The target is the flagellar protein FliT from Bacillaceae, with the sequence: MNRLLPIYQLTESMKLLLLQDITLNNREEIIRLFHEKMEERGKLLEAMVPPYTEEEDELGRIVVQMNQEIEKKMNRLFMDLKNEMKQVQQQKKSTTSYSNPYKNVQGLDGMFLDQKK

The starting binder is a 122-residue nanobody, numbered sequentially rather than by an antibody scheme: QVQLQESGGGSVQAGGSLKLSCAASGRTSSIYIMGWFRQAPGQDREFVATINRRGYTAYADSVKGRFTISRDNAKNTGYLQMNSLKPEDTAVYYCAALTNQLAFREDAYDYWGQGTQVTVSS

This is the structural model for those sequences.
Amino acid sequence: MNRLLPIYQLTESMKLLLLQDITLNNREEIIRLFHEKMEERGKLLEAMVPPYTEEEDELGRIVVQMNQEIEKKMNRLFMDLKNEMKQVQQQKKSTTSYSNPYKNVQGLDGMFLDQKK
Amino acid sequence: QVQLQESGGGSVQAGGSLKLSCAASGRTSSIYIMGWFRQAPGQDREFVATINRRGYTAYADSVKGRFTISRDNAKNTGYLQMNSLKPEDTAVYYCAALTNQLAFREDAYDYWGQGTQVTVSS
């Protein structure tokens, strides 16, 4: 049994979610669904322990590759959101607090590989 | 970023027991998996045992039933209880840590201790 298969399937669904046309109308929902999938994948990852089989290693390399693509897409999405919030703040002089609905997406900090740090 | 220090090595007669410790310091919250490896003179380093943050374990066939890996997350310390020791267990034992949750390869351990000698006399 390949223990990476459900992790692969979740990672693929995360990638497909981000391949949609992301608009102002669907962005918040897409991010919410992405976060839910990240949480589910995190639970599966918590049960993983080496050593791994050759089949698991092979599938795991594909998961890593897809995750890198996902990381790039999410970074662009986050930067776009940050720029939008910056523009809104620059147009207002009040001390009104702005709430970033995406600031607590836990998986963004823990999703990416720390391969070189 | 993470430093590992082994202790508890020494000499014991066959059939005896030793408990190794691996104290971690630095960014210890990033440690996902702790492992023990060993290397006898003239041999390649070999896997002994691993434990993940949730307590799931795996062992080399040669040590199953005799060795027990554990960790104390509050003390940032891993342990290897070695019972029923054999002369074949003689080696330098290394603690290792894996901080990348998506590294699904045997050689992905990022940090290694300096090793502690275990000698089992017949």

The site on FliT comprises a helix ending in Leu45, Glu46 and Ala47, the following loop from Met48 to Tyr52, and neighbouring helical surfaces. The binder's Tyr32, Thr50 and Asn52 hydrogen-bond to the target backbone, while its Ile33 and Phe47 rest on the target's Pro50 and Pro51, respectively. From CDR3, Leu102 meets the target's Leu45 and Asn67, and Phe104 lies among the target's Leu4, Leu45, Tyr52 and Gly60. All structures and outcomes here are model predictions, untested by experiment. Each step mutates the best design so far, called the parent.

Variant A58L, assessed against the target, shows a predicted loss in affinity. In CDR2, Ala58 lies against the target's Val49, whereas the leucine variant has no reliable pose. A branched side chain may fit poorly here.

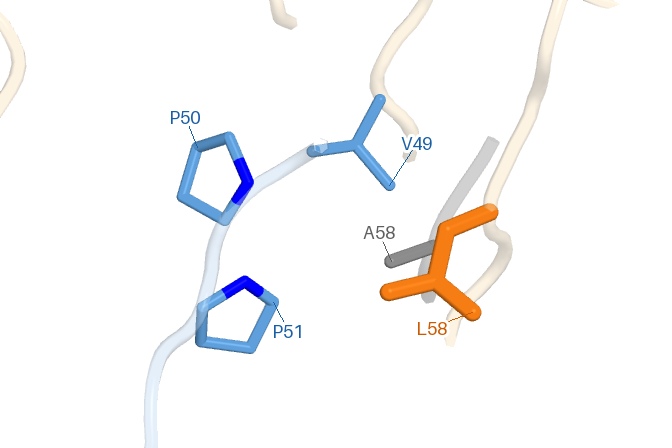
A58L near the target's Val49, Pro50 and Pro51, with the old side chain gray, the new one orange and target residues blue. The close-ups each come from a single predicted structure, whose polar contacts are dashed; the text counts only contacts that most of the models share.

With I33F, predicted affinity worsens. Ile33 of CDR1 sits on the target's Pro50, and with phenylalanine the model cannot place the binder confidently. Both residues are hydrophobic, so shape is the likelier problem.

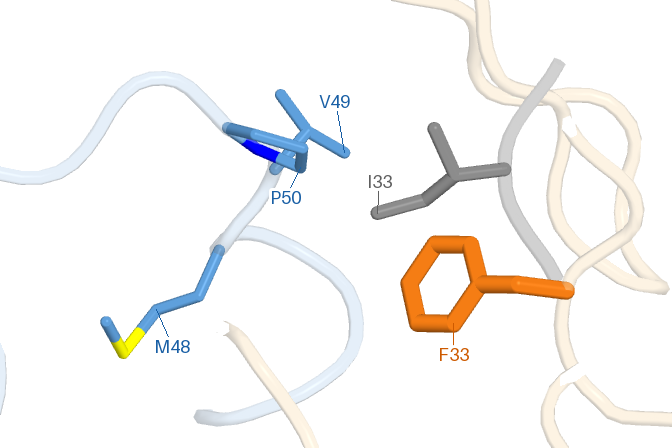
I33F beside the target's Met48, Val49 and Pro50.

According to the prediction, the R54L, A58H variant binds about as well as the parent, which is retained. In CDR2, Leu54 still touches the target's Glu46 but cannot form arginine's salt bridge, and His58 meets the target's Pro51 instead of Val49. The salt bridge seems dispensable in this pairing, and size alone does not explain the A58L result.

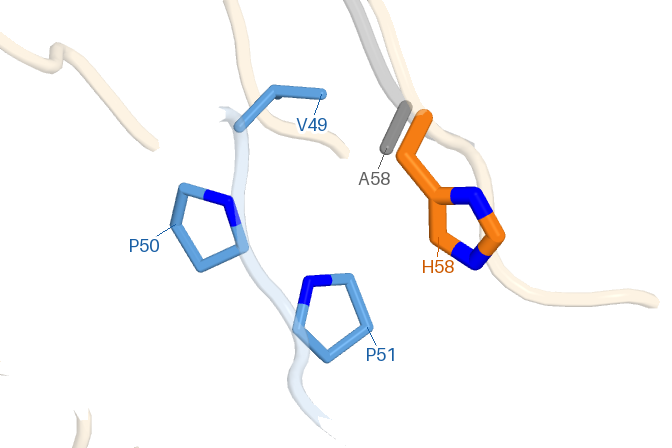
A58H with the target's Val49, Pro50 and Pro51.

The CDR3 variant N100Q, Y111M gives a computed loss in affinity and no dependable pose. Asn100 only grazes the target's Asp114, and Tyr111 has no consistent partner on FliT, so the contacts do not explain the loss.

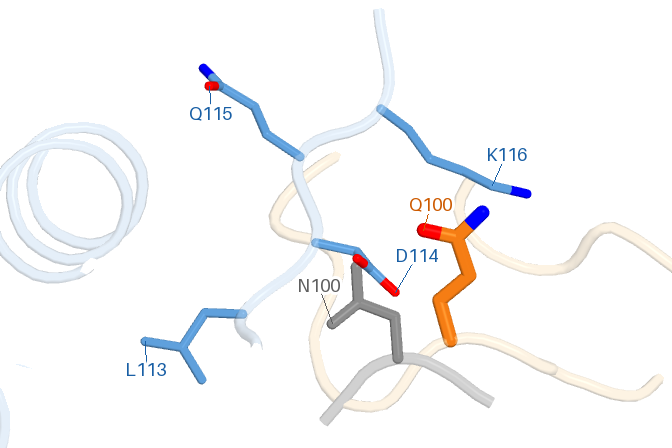
N100Q near the target's Leu113, Asp114, Gln115 and Lys116.

For I33E with N52Y, modelled affinity worsens, and the binder's placement becomes uncertain. One mutation puts a charge where Ile33 covers the target's Pro50. The other removes the small CDR2 amide that hydrogen-bonds to the backbone of the target's Glu46 and Met48. Either could be responsible.

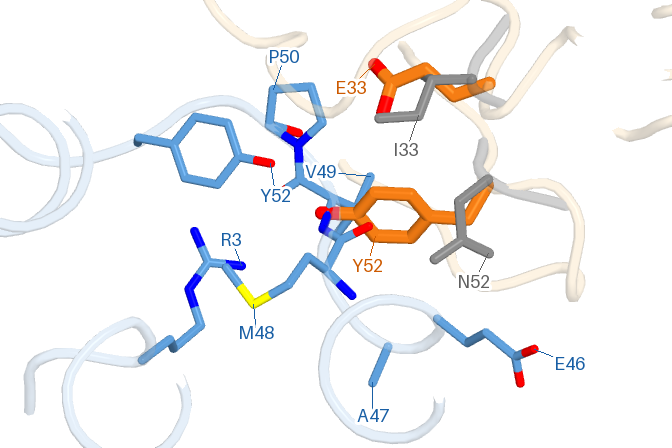
N52Y and I33E laid onto the earlier pose, around the target's Glu46 to Pro50 and Tyr52.

The L98I variant is predicted to bind better than the parent and replaces it. Leu98 of CDR3 has no persistent target contact, whereas isoleucine brushes the target's Pro50, and the binder's Thr50 gains contact with the target's Val49. Moving the side-chain branch nearer the backbone may help the binder settle against this loop.

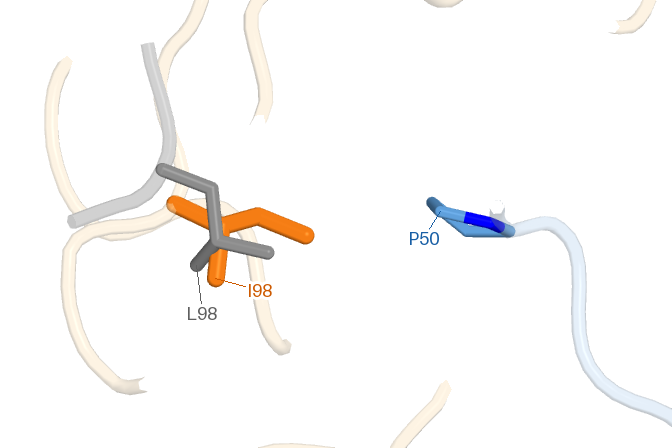
L98I beside the target's Pro50.

Variant Y109F brings a predicted loss in affinity. This CDR3 ring stays on the target's Pro50 without its hydroxyl. The binder's Thr50 gains a hydrogen bond to the Pro50 backbone and its Leu102 reaches the target's Arg41, but its Thr50 and Ala58 both leave the target's Val49. That lost packing may outweigh the gains.

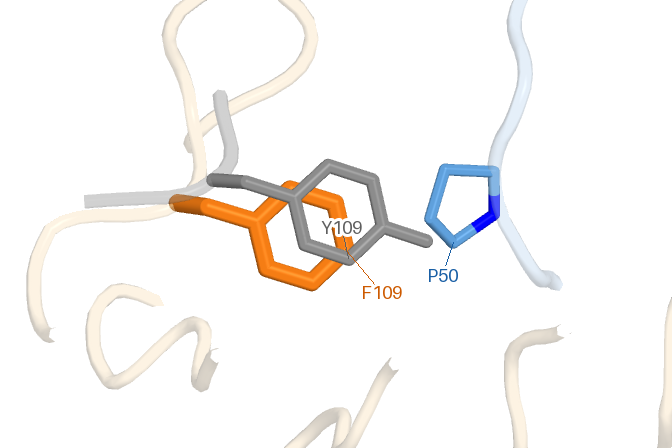
Y109F beside the target's Pro50.

With Y56G and T57A in CDR2, computed affinity improves, and both mutations are carried forward. Tyr56 lies on the target's Ala47, whereas Gly56 only skims the target's Val49, as position 57 does before and after. The binder's Arg53 takes over the salt bridge to the target's Glu46 from Arg54, and its Gln101 adds a hydrogen bond to the same glutamate. Packing on Val49 passes from the binder's Thr50 and Ala58 to its Asn52. Smaller side chains may allow CDR2 to reseat itself.

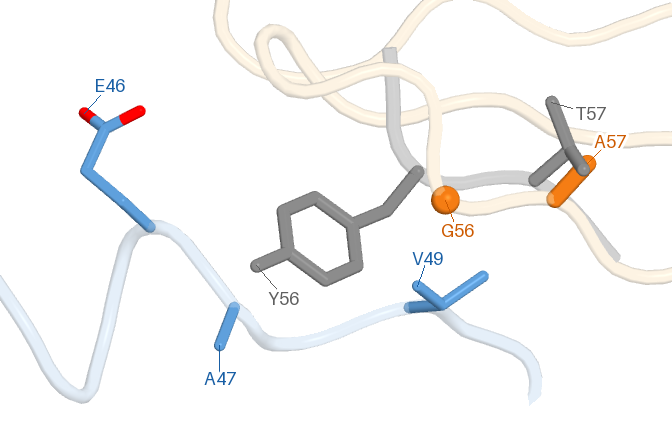
Y56G and T57A with the target's Glu46, Ala47 and Val49.

The prediction has the R53K variant binding much like the parent, so arginine stays. Lysine remains against the target's Glu46, but the salt bridge and the hydrogen bond from the binder's Gln101 both disappear. These exposed polar links may individually contribute little, since water competes for them.

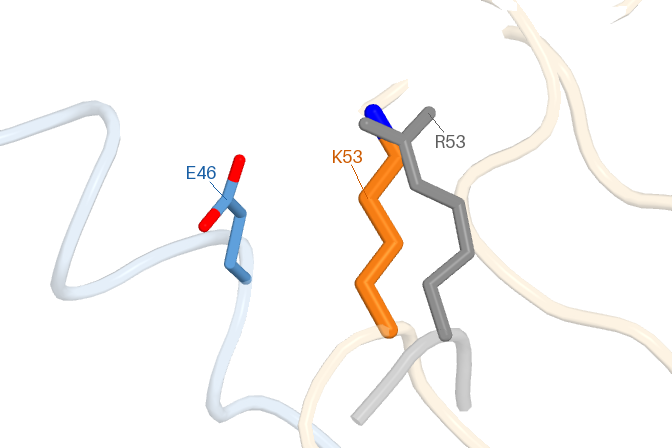
R53K beside the target's Glu46.

Variant L102Y shows a modelled loss in affinity. Leucine contacts the target's Leu45 and Asn67. Tyrosine keeps Leu45, reaches the target's Leu113, and both touches and hydrogen-bonds to its Arg41, but it gives up Asn67, and the binder's Gln101 loses its bond to the target's Glu46. Despite the new partners, the compact leucine appears to fit better.

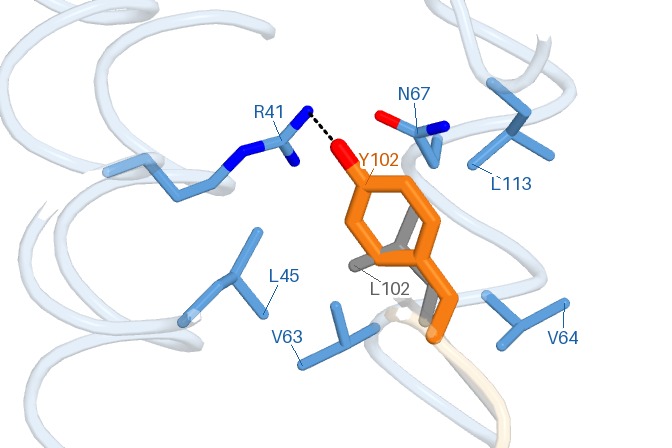
L102Y among the target's Arg41, Leu45, Val63, Val64, Asn67 and Leu113.

For I33F with R105S, predicted affinity worsens sharply, and no credible pose emerges. Arg105 of CDR3 scarcely reaches the target's Asp57, while Ile33 rests on the target's Pro50. The earlier result for I33F alone makes it the stronger suspect, although serine may contribute.

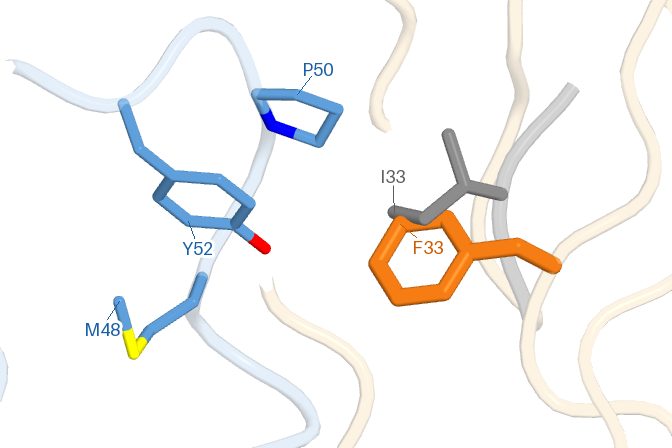
I33F with the target's Met48, Pro50 and Tyr52.

According to the model, the A57T, I98Q variant binds no differently from the parent, which stands. Like the residues they replace, Thr57 and Gln98 only brush the target's Val49 and Pro50, respectively. The binder's Phe104 gains the target's Val63 as its Asn52 loses Val49. Both mutated positions seem peripheral enough to accept these polar residues.

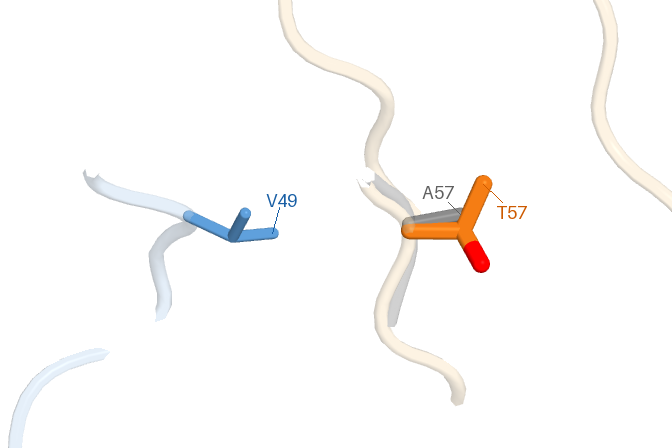
A57T beside the target's Val49.

Variant T50D, I98F gives a large predicted loss in affinity, with no trustworthy pose. The binder's Thr50 lies on the target's Pro50, which Ile98 also touches lightly. Burying a carboxylate or crowding in an aromatic ring could each disturb the fit around that proline.

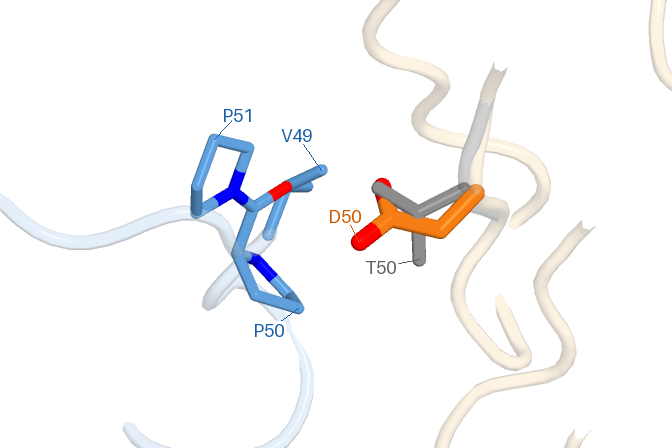
T50D laid onto the earlier pose, beside the target's Val49, Pro50 and Pro51.

With N52D and F104L, computed affinity falls steeply and the pose is unresolved. Aspartate cannot donate hydrogen bonds as the binder's Asn52 can to the backbone of the target's Glu46 and Met48. Leucine also offers less surface than Phe104 to the target's Leu4, Leu45, Tyr52 and Gly60. The two effects cannot be separated.

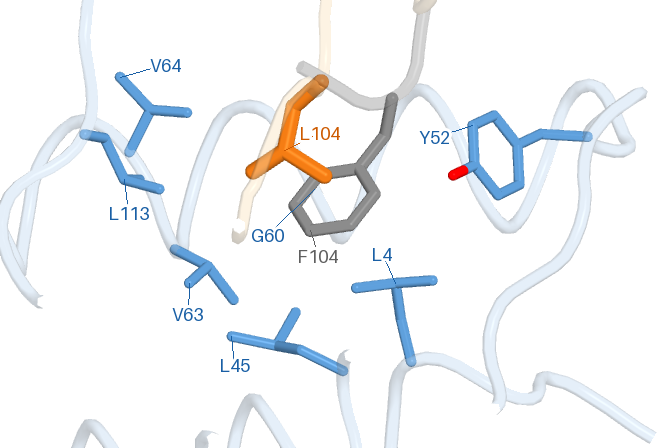
F104L among the target's Leu4, Leu45, Tyr52, Gly60, Val63, Val64 and Leu113.

The T50R, F104M variant is predicted to bind far worse than the parent and cannot be placed reliably. Arginine brings length and charge where threonine meets the target's Pro50, and flexible methionine replaces the rigid ring in the hydrophobic patch around the target's Leu4 and Tyr52. Either change might unseat the binder.

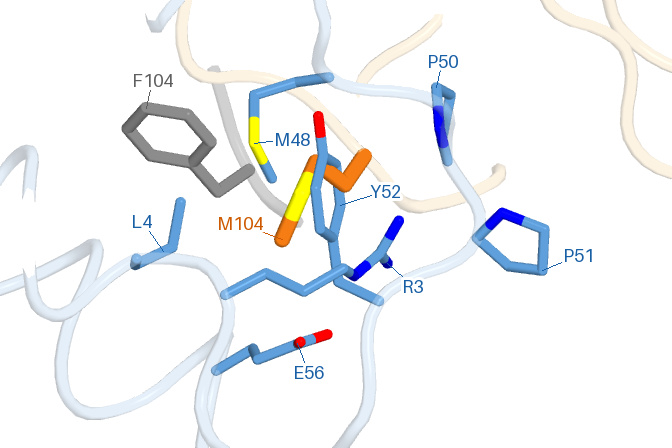
F104M laid onto the earlier pose, near the target's Leu4, Met48, Pro50, Pro51 and Tyr52.

Variant Y32E, F104G shows a large modelled loss in affinity and no settled pose. In this parent, Tyr32 has only marginal contact with the target's Glu46, though a glutamate there could repel it. Glycine removes the ring that occupies the hydrophobic patch. Repeated losses implicate Phe104, although it is never mutated alone.

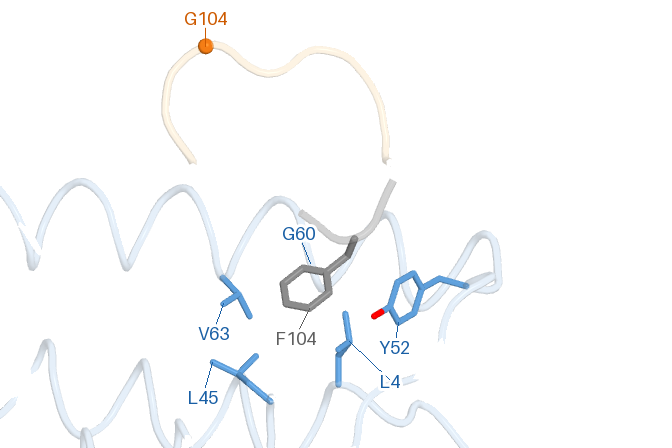
F104G with the target's Leu4, Leu45, Tyr52, Gly60 and Val63.

With R105G and Y109F in CDR3, predicted affinity improves, and both mutations are kept. Where Arg105 merely grazes the target's Asp57, Gly105 hydrogen-bonds to it through the main chain, perhaps aided by glycine's conformational freedom. Position 109 loses its faint contact with the target's Pro50. The binder's Thr50 trades packing on Pro50 for a hydrogen bond to its backbone, and Phe104 exchanges the target's Leu45 for Val64. Since Y109F alone is unfavorable in an earlier parent, glycine is the likelier source of the gain, but the changed background prevents a firm assignment.

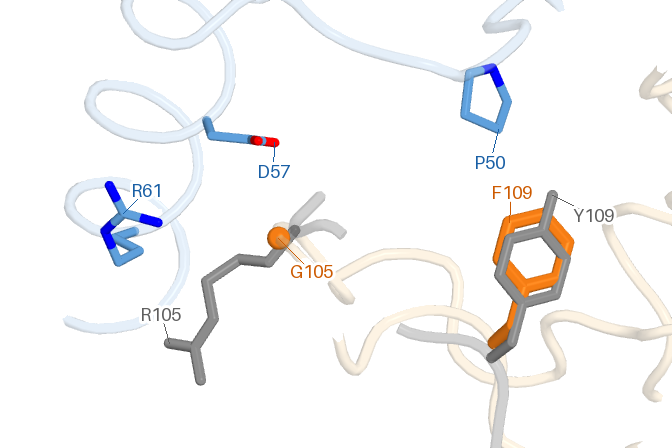
R105G and Y109F with the target's Pro50, Asp57 and Arg61.

The best design overall carries Y56G, T57A, L98I, R105G and Y109F. It has a confidently modelled interface and is predicted to bind far better than the starting nanobody. Its sequence is: QVQLQESGGGSVQAGGSLKLSCAASGRTSSIYIMGWFRQAPGQDREFVATINRRGGAAYADSVKGRFTISRDNAKNTGYLQMNSLKPEDTAVYYCAAITNQLAFGEDAFDYWGQGTQVTVSS

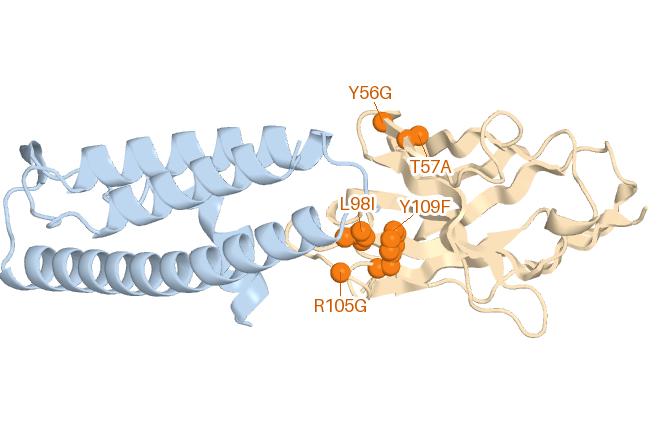
The final complex, with the target pale blue, the binder pale orange and side chains that differ from the start as orange spheres.

The predictions favor a binder that covers FliT's proline loop and fills the adjacent hydrophobic patch. On the binder, this means an aliphatic Ile33 on the target's Pro50, Phe47 on its Pro51, and small, neutral hydrogen-bonding residues, Thr50 and Asn52, against its backbone. It also means an aromatic Phe104 among the target's Leu4, Tyr52, Gly60 and Val64, and a compact Leu102 on its Leu45 and Asn67. The binder's Arg53 and Gln101 suit the target's Glu46, though neither polar link appears essential. Around this core, the model prefers isoleucine to leucine at binder position 98 and, each within a paired change, glycine at 56 and 105. It disfavors aromatic rings at 33 and 102 and leucine at 58. On the weaker evidence of double mutants, it also argues against charges at 33, 50 or 52 and against removing the ring at 104.